The target was an RNA-binding protein from a Planctomycetota bacterium.

Target sequence: MAGSNEISRRDGLTLAQAVKAAGLAETGGQGKFIIREGQIRVNGVPETKPGAQLKVGDRIAMDGEPEWIVTE

Starting nanobody, numbered sequentially along the chain: QVQLVESGGGVVQPGRSLRLSCAASGSTFNIFRMGWYRQAPGKQRELVASISSSGSITNYADSVKGRFTISRDNSKNTMYLQMNSLKPEDTAVYYCYAWQLLLSGGRYTGLERYWGQGTQVTVSS

In silico complex, binder last:
């Protein structure tokens, strides 16, 4: 059972921003590659658009990593 | 090619501490995202803790939060799990896990994942 990880949405949050904030990528380029490869699921469904806007309650997952949740 | 080797497991009484190490070797010039998983008999492998490539972002399973600390020393290509206040429920094989992006000609070409062989931790009276 994974522990909670949270990323604040604030004024807006793209998937690319969230992936970097979660430490799944060190650079924007790494994050975009991971997303475009289909490595990231949002609410259980692969999302390949790095610019996809996230909303409060969205769950971000990658195989072998903890799940992250978008918060206020 | 990367190999991950865990060490530091053993048999201890409840309330005691253990420190696990995971040494990465092989093509280790790239920094990896790393973590610890565990698997108890008859249960699914579960994430225990993870740490970003730089060491600045950590995450823990709720069941270990406040008791376990993940850290890494990138100069030694080694990750650690300090396990305090151990409980019988922590009994499991603990696995080191890592992944990295592959580069070729300045472009990312893939992602590789690596697992260690596991080290047994047994917490029993």
């Amino acid at each position: 059972m994974a522990g909670s990880n949270e990323i604040s949405r604030r004024d807006g949050l793209t998937l690319a921003q969230a992936v970097k904030a979660a430490g799944l990528a060190e650079t924007g380029g790494q994050g975009k590659f991971i997303i475009r490869e289909g490595q990231i699921r949002v609410n259980g469904v692969p999302e390949t658009k790095p610019g996809a806007q996230l909303k409060v309650g969205d769950r971000i997952a990658m195989d072998g990593e903890p799940e992250w949740i978008v918060t206020e | 090619q990367v190999q991950l080797v865990e060490s530091g497991g053993g048999v201890v009484q409840p309330g005691r501490s253990l420190r696990l190490s995971c040494a990465a070797s092989g093509s280790t010039f790239n920094i990896f995202r790393m973590g610890w998983y565990r698997q108890a008999p008859g249960k699914q492998r579960e994430l225990v803790a993870s740490i970003s490539s730089s060491g600045s972002i950590t995450n823990y399973a709720d069941s270990v939060k406040g008791r376990f600390t993940i850290s890494r020393d990138n100069s030694k290509n080694t990750m650690y799990l300090q396990m305090n206040s151990l409980k019988p429920e922590d009994t499991a094989v603990y696995y080191c896990y890592a992944w990295q992006l592959l580069l070729s000609g300045g472009r990312y070409t893939g992602l590789e994942r690596y697992w260690g062989q596991g080290t047994q931790v047994t917490v029993s009276s």

All the structures and outcomes described here were predicted by computation, and none was measured in an experiment.

The first candidate put valine in place of Asn59 in the nanobody's CDR2, and predicted affinity decreased. The asparagine had hydrogen-bonded to the target's Asn5 and rested against its Pro66. Valine's side chain cannot form that bond, which may be part of why no reliable binding pose emerged.

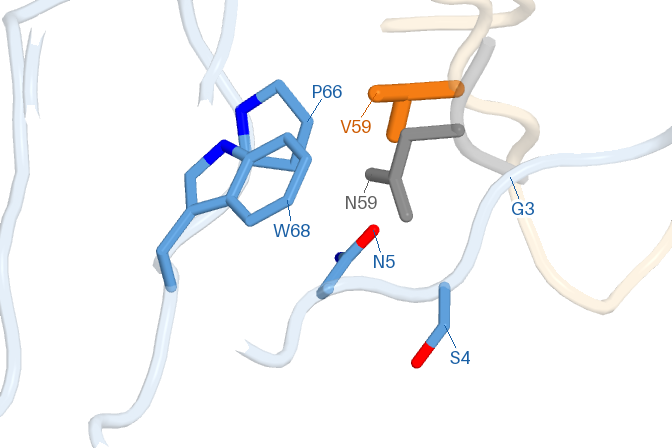
Valine (orange) in place of Asn59 (gray), with target residues including Asn5, Pro66 and Trp68 in blue. Each close-up shows one of several predicted models, with close polar atoms joined by dashes; the description keeps to bonds found in a majority of the models.

Lysine in place of Tyr97, in CDR3, was strongly disfavored by the calculation. The tyrosine had lain against target Gly64 and hydrogen-bonded to the backbone of neighboring Asp63. The complex became uncertain, suggesting that a flexible, charged chain was a poor substitute for the ring, even near acidic residues.

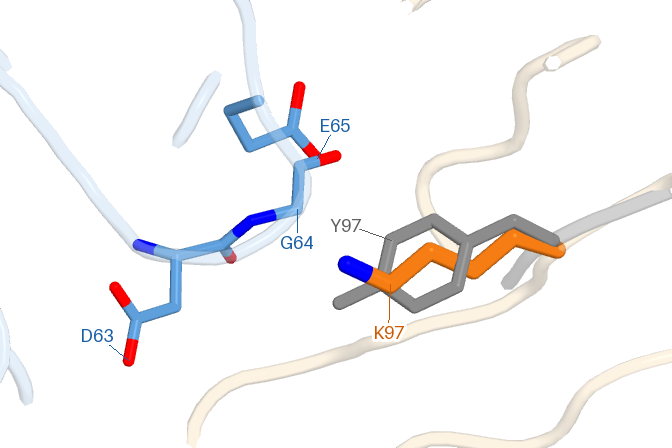
Lysine in place of Tyr97, overlaid on the earlier pose beside target Asp63, Gly64 and Glu65.

Three changes came together next: glycine in place of Ser53 and valine in place of Asn59 in CDR2, and phenylalanine in place of Trp99 in CDR3. Predicted affinity increased, making this the running best. Where the serine had simply touched target Glu26, glycine bonded to it through the backbone. Val59 lay against the target's Pro66 and Trp68, a nonpolar patch suited to valine. Phe99 gave up tryptophan's hydrogen bond to target Glu65 but stayed against Met62, while the binder's Phe32 took over contacts with target Leu24 and Ile34. Valine had been disfavored alone, so its effect may depend on its company, and no single change could take the credit.

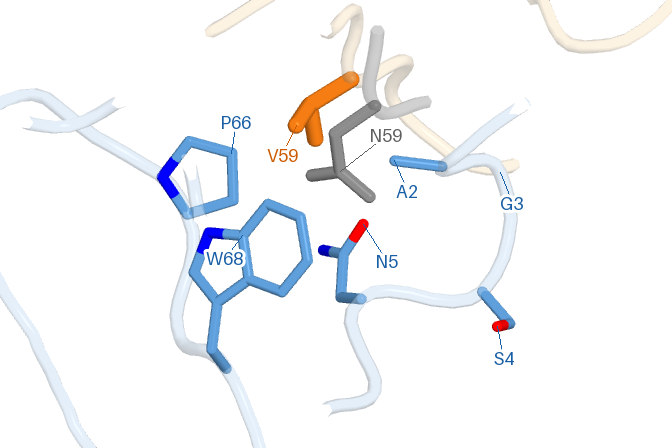
Valine in place of Asn59, near target Ser4, Asn5, Pro66 and Trp68.

Glutamine in place of Leu103, in CDR3, was predicted to be helpful and was carried forward. Neither residue made steady contact with the target. Elsewhere, the binder's Arg33 gained a hydrogen bond to the backbone of target Ala22, and its Arg113 a salt bridge to target Asp63, while some other contacts lapsed. A polar side chain may suit a spot outside the interface, but any benefit appeared indirect.

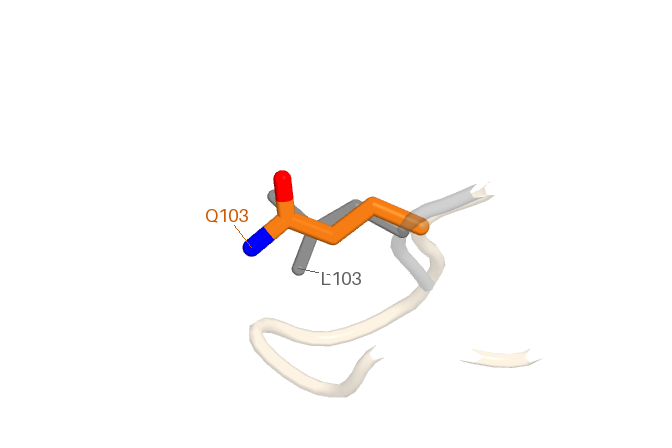
Glutamine in place of Leu103, with no target residue close enough to draw.

A candidate with leucine in place of Ser50 in CDR2, plus leucine in place of Tyr97 and aspartate in place of Gly110 in CDR3, was predicted to be very damaging. In the running best, Ser50 and Tyr97 both hydrogen-bonded to target Glu65, and Gly110 grazed target Phe33. No dependable pose was found. Two leucines may have deprived the carboxylate of polar partners, though the aspartate could also have contributed.

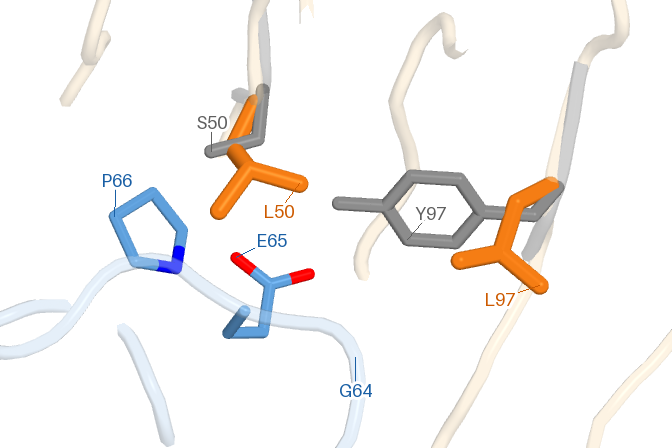
Leucines in place of Ser50 and Tyr97, overlaid on the earlier pose beside target Gly64, Glu65 and Pro66.

With tryptophan in place of Phe32 in CDR1, and asparagines in place of Ile57 in CDR2 and Leu111 in CDR3, predicted affinity decreased sharply. On the target, the phenylalanine had touched Ile34, the isoleucine Ala22 and Trp68, and the leucine Gln39. Enlarging one hydrophobic side chain while making two others polar plausibly spoiled the fit, but the modelled complex was too uncertain to show how.

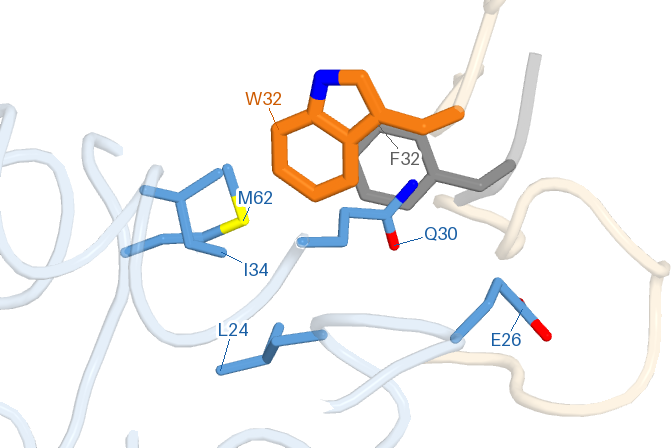
Tryptophan in place of Phe32, near target Leu24, Ile34 and Met62.

Serine in place of Leu111 was disfavored by the calculation. It exchanged leucine's packing against target Gln39 for backbone and side-chain hydrogen bonds to target Glu37. Meanwhile, the binder's Arg33 and Ser52 lost contacts in the target's Ala22–Gly23 stretch, and Ser52 engaged target Glu26 instead. The new bonds apparently did not cover the losses.

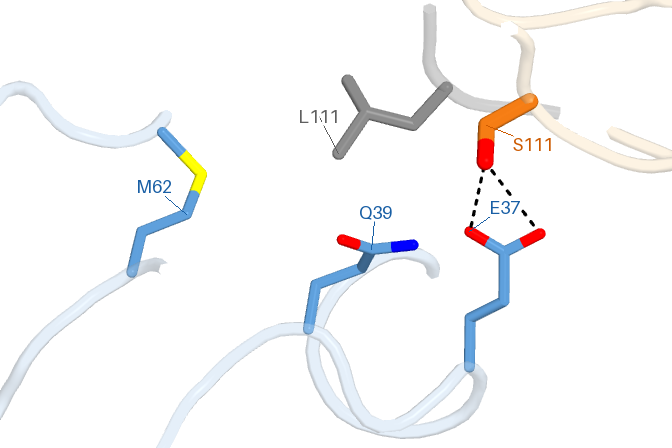
Serine in place of Leu111, near target Glu37, Gln39 and Met62.

Pairing histidine in place of Gly53 with valine in place of CDR3's Tyr108 was predicted to be very harmful. Gly53 had made a backbone hydrogen bond to target Glu26, and Tyr108 had covered Gly29, Gln30 and Phe33 on a target helix. The nanobody could no longer be placed with confidence. Histidine may have crowded its loop, or valine may have been too short to reach the helix.

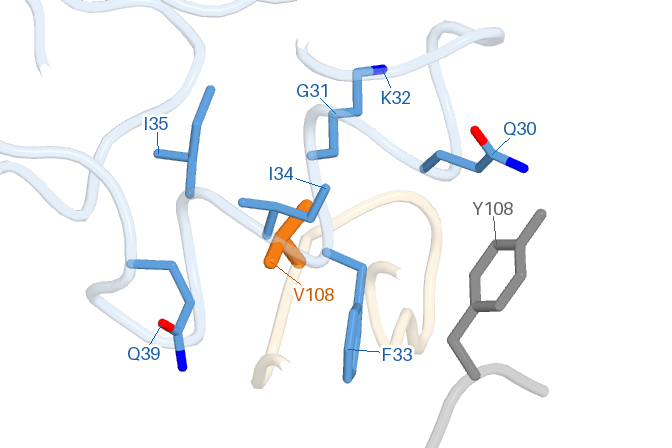
Valine in place of Tyr108, overlaid on the earlier pose beside target Gln30, Phe33 and Ile34.

Glycine in place of Phe99 brought a large decrease in predicted affinity. The ring had sat against the target's Met62 and Glu65, whereas glycine held no steady contact. The bonds from binder Arg33 to target Ala22 and the salt bridge from binder Arg113 to target Asp63 also disappeared. Removing the ring probably left a hollow within the interface.

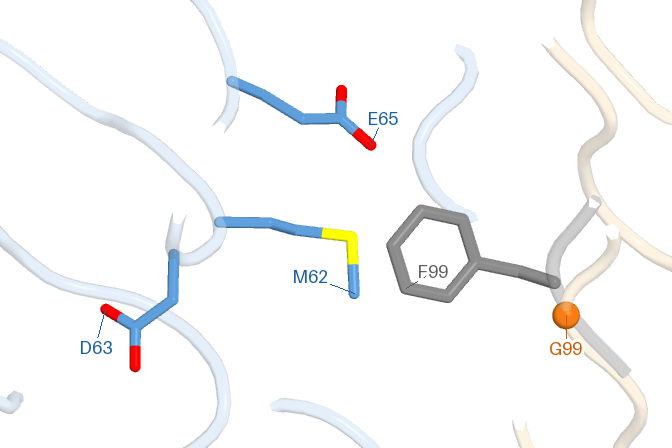
Glycine in place of Phe99, near target Met62, Asp63 and Glu65.

Alanine in place of Phe32, together with arginine in place of Thr109 in CDR3, was predicted to be harmful. Alanine lost the ring's contact with target Ile34 and only skimmed the nearby surface, while position 109 brushed target Phe33 both before and after. Lost packing was a plausible cause, although the binder's Arg113 also lost its salt bridge, and neither change was tested alone.

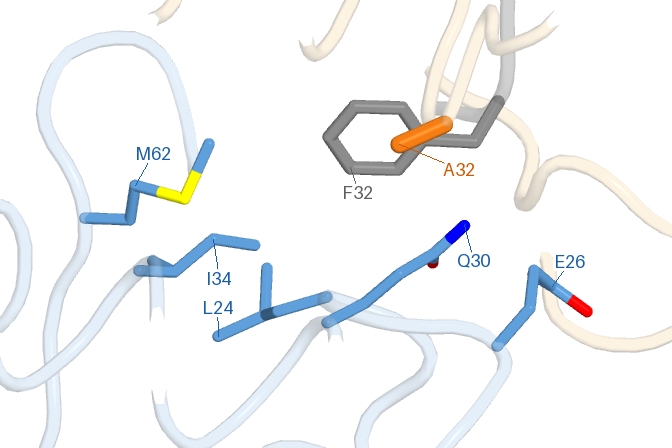
Alanine in place of Phe32, near target Leu24, Glu26, Gln30 and Ile34.

Another candidate combined valine in place of CDR1's Arg33, tryptophan in place of Ile57 and tyrosine in place of Thr109. The calculation strongly disfavored it and settled on no trustworthy pose. Arg33 had tied together two parts of the target, hydrogen-bonding to the backbone of Ala22 and Gly23 and forming a salt bridge with Glu65. Valine's side chain can do neither. Added bulk beside target Trp68 or Phe33 may have compounded the loss.

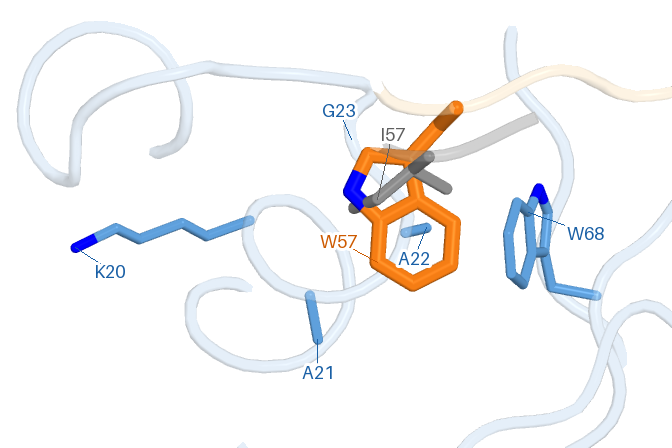
Tryptophan in place of Ile57, near target Ala22, Gly23 and Trp68.

With tyrosine in place of Phe32, histidine in place of Arg33 and valine in place of Tyr108, predicted affinity decreased steeply. The original residues had reached the target's Ile34, Glu65 and Phe33, respectively, and their replacements yielded no clear binding arrangement. Histidine lacks arginine's reach and dependable charge, a possible explanation that could not be separated from the other two changes.

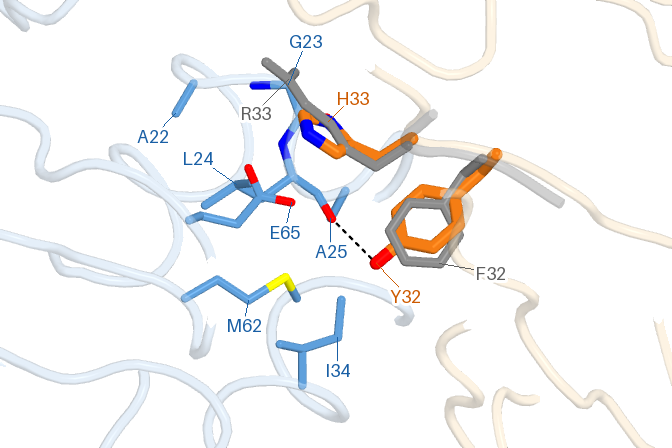
Histidine in place of Arg33 and tyrosine in place of Phe32, near target Gly23, Ile34 and Glu65.

On its own, leucine in place of Gly110 was predicted to be highly damaging. Both residues only grazed target Phe33. Farther away, binder Ile57 lost contact with target Trp68, and binder Ser54 gained a bond to target Glu26. These contacts hardly explained so large an effect; perhaps CDR3 needed a backbone shape that glycine adopts most easily.

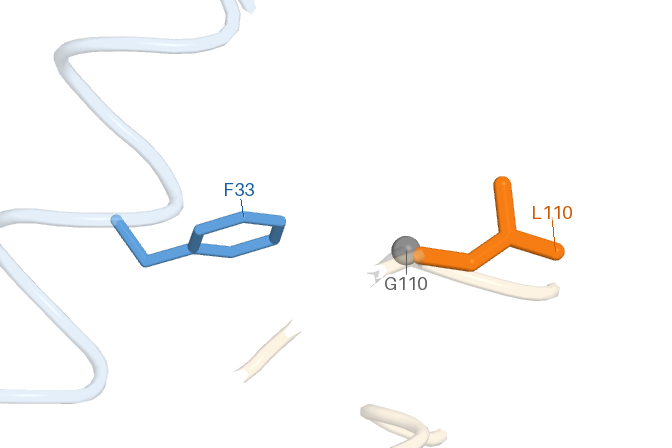
Leucine in place of Gly110, beside target Phe33.

Serine in place of Arg113, near the end of CDR3, was heavily disfavored by the calculation. Arginine had held target Asp63 through a salt bridge and a hydrogen bond to its backbone. Short, neutral serine offered neither the charge nor the reach, which may be why the pose became unreliable.

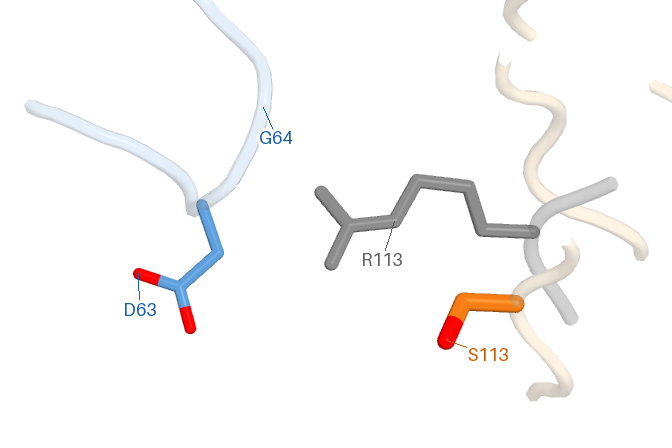
Serine in place of Arg113, beside target Asp63 and Gly64.

Lysine in place of Arg113 was predicted to be tolerated, with about the same outcome as the running best, which stayed in place. Lysine made only glancing contact with target Asp63 and Gly64. Set beside the serine result, this suggested that a long, positive side chain mattered more than arginine's particular bonds.

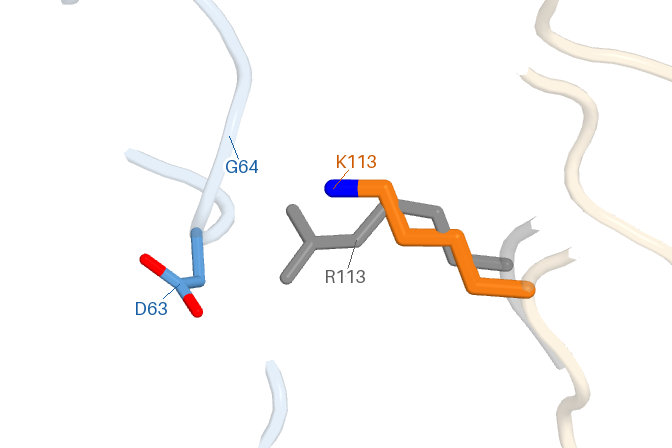
Lysine in place of Arg113, beside target Asp63 and Gly64.

Putting lysine in place of Ser52, in CDR2, greatly decreased predicted affinity. Lysine kept serine's contact with target Gly23 and added Leu24. However, the binder's Arg33 lost its bond to target Ala22 and its packing against Gly23, and binder Ile57 also lost touch with Ala22. A second long, positive side chain may have crowded or repelled the arginine.

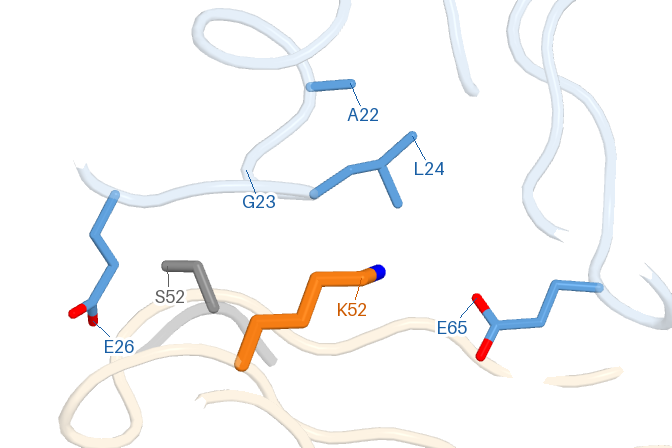
Lysine in place of Ser52, near target Ala22, Gly23, Leu24 and Glu65.

Isoleucine in place of Phe32, combined with serine in place of Leu111, was predicted to be advantageous and became the running best. Ile32 touched the target only lightly, around Leu24 and Ile34. Ser111 again bonded to target Glu37, but now also hydrogen-bonded to Gln39, the leucine's former partner. Binder Ser54 gained a bond to target Glu26, while binder Arg33 lost its bond to target Ala22. Since this serine had been disfavored alone, the smaller residue at position 32 may have let the nanobody settle differently, though isoleucine was never tried by itself.

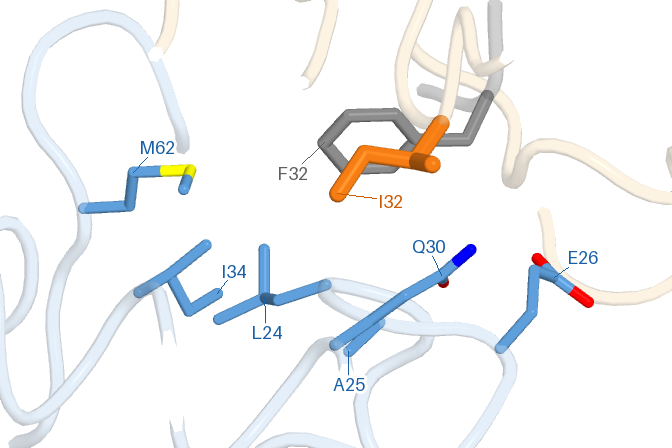
Isoleucine in place of Phe32, near target Leu24, Glu26, Gln30 and Ile34.

That candidate was the best overall, with a confidently modelled interface and a large increase in predicted affinity over the start. It carried Ile32, Gly53, Val59, Phe99, Gln103 and Ser111.

Final sequence: QVQLVESGGGVVQPGRSLRLSCAASGSTFNIIRMGWYRQAPGKQRELVASISGSGSITVYADSVKGRFTISRDNSKNTMYLQMNSLKPEDTAVYYCYAFQLLQSGGRYTGSERYWGQGTQVTVSS

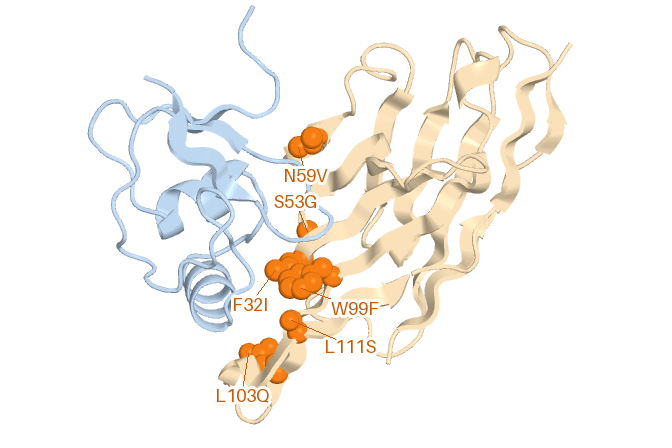
The final complex, with the target pale blue, the binder pale orange and side chains that differ from the start as orange spheres.

Against this target, the predictions favored polar partners for the acidic residues: binder Arg33 and Ser50 for target Glu65, the backbone of binder positions 53 and 54 for target Glu26, and, when paired with Ile32, binder Ser111 for target Glu37 and nearby Gln39. They also favored hydrophobic cover on two patches. The binder's Leu47, Ile57 and Val59 met the target's Pro66 and Trp68, while its Phe99, Leu101 and Tyr108 covered target Met62 and the helix bearing Phe33 and Ile34. Elsewhere on the binder, tyrosine was preferred at 97, glutamine at 103, and arginine or lysine at 113.

The calculations argued against removing the ring at 99, placing lysine at 52 or 97, and adding bulk at Gly110. Every combination that replaced Arg33 or Tyr108 also fared badly. Yet Val59 and Ser111, each disfavored alone, both ended up in the best design, so such changes were worth retesting in combination.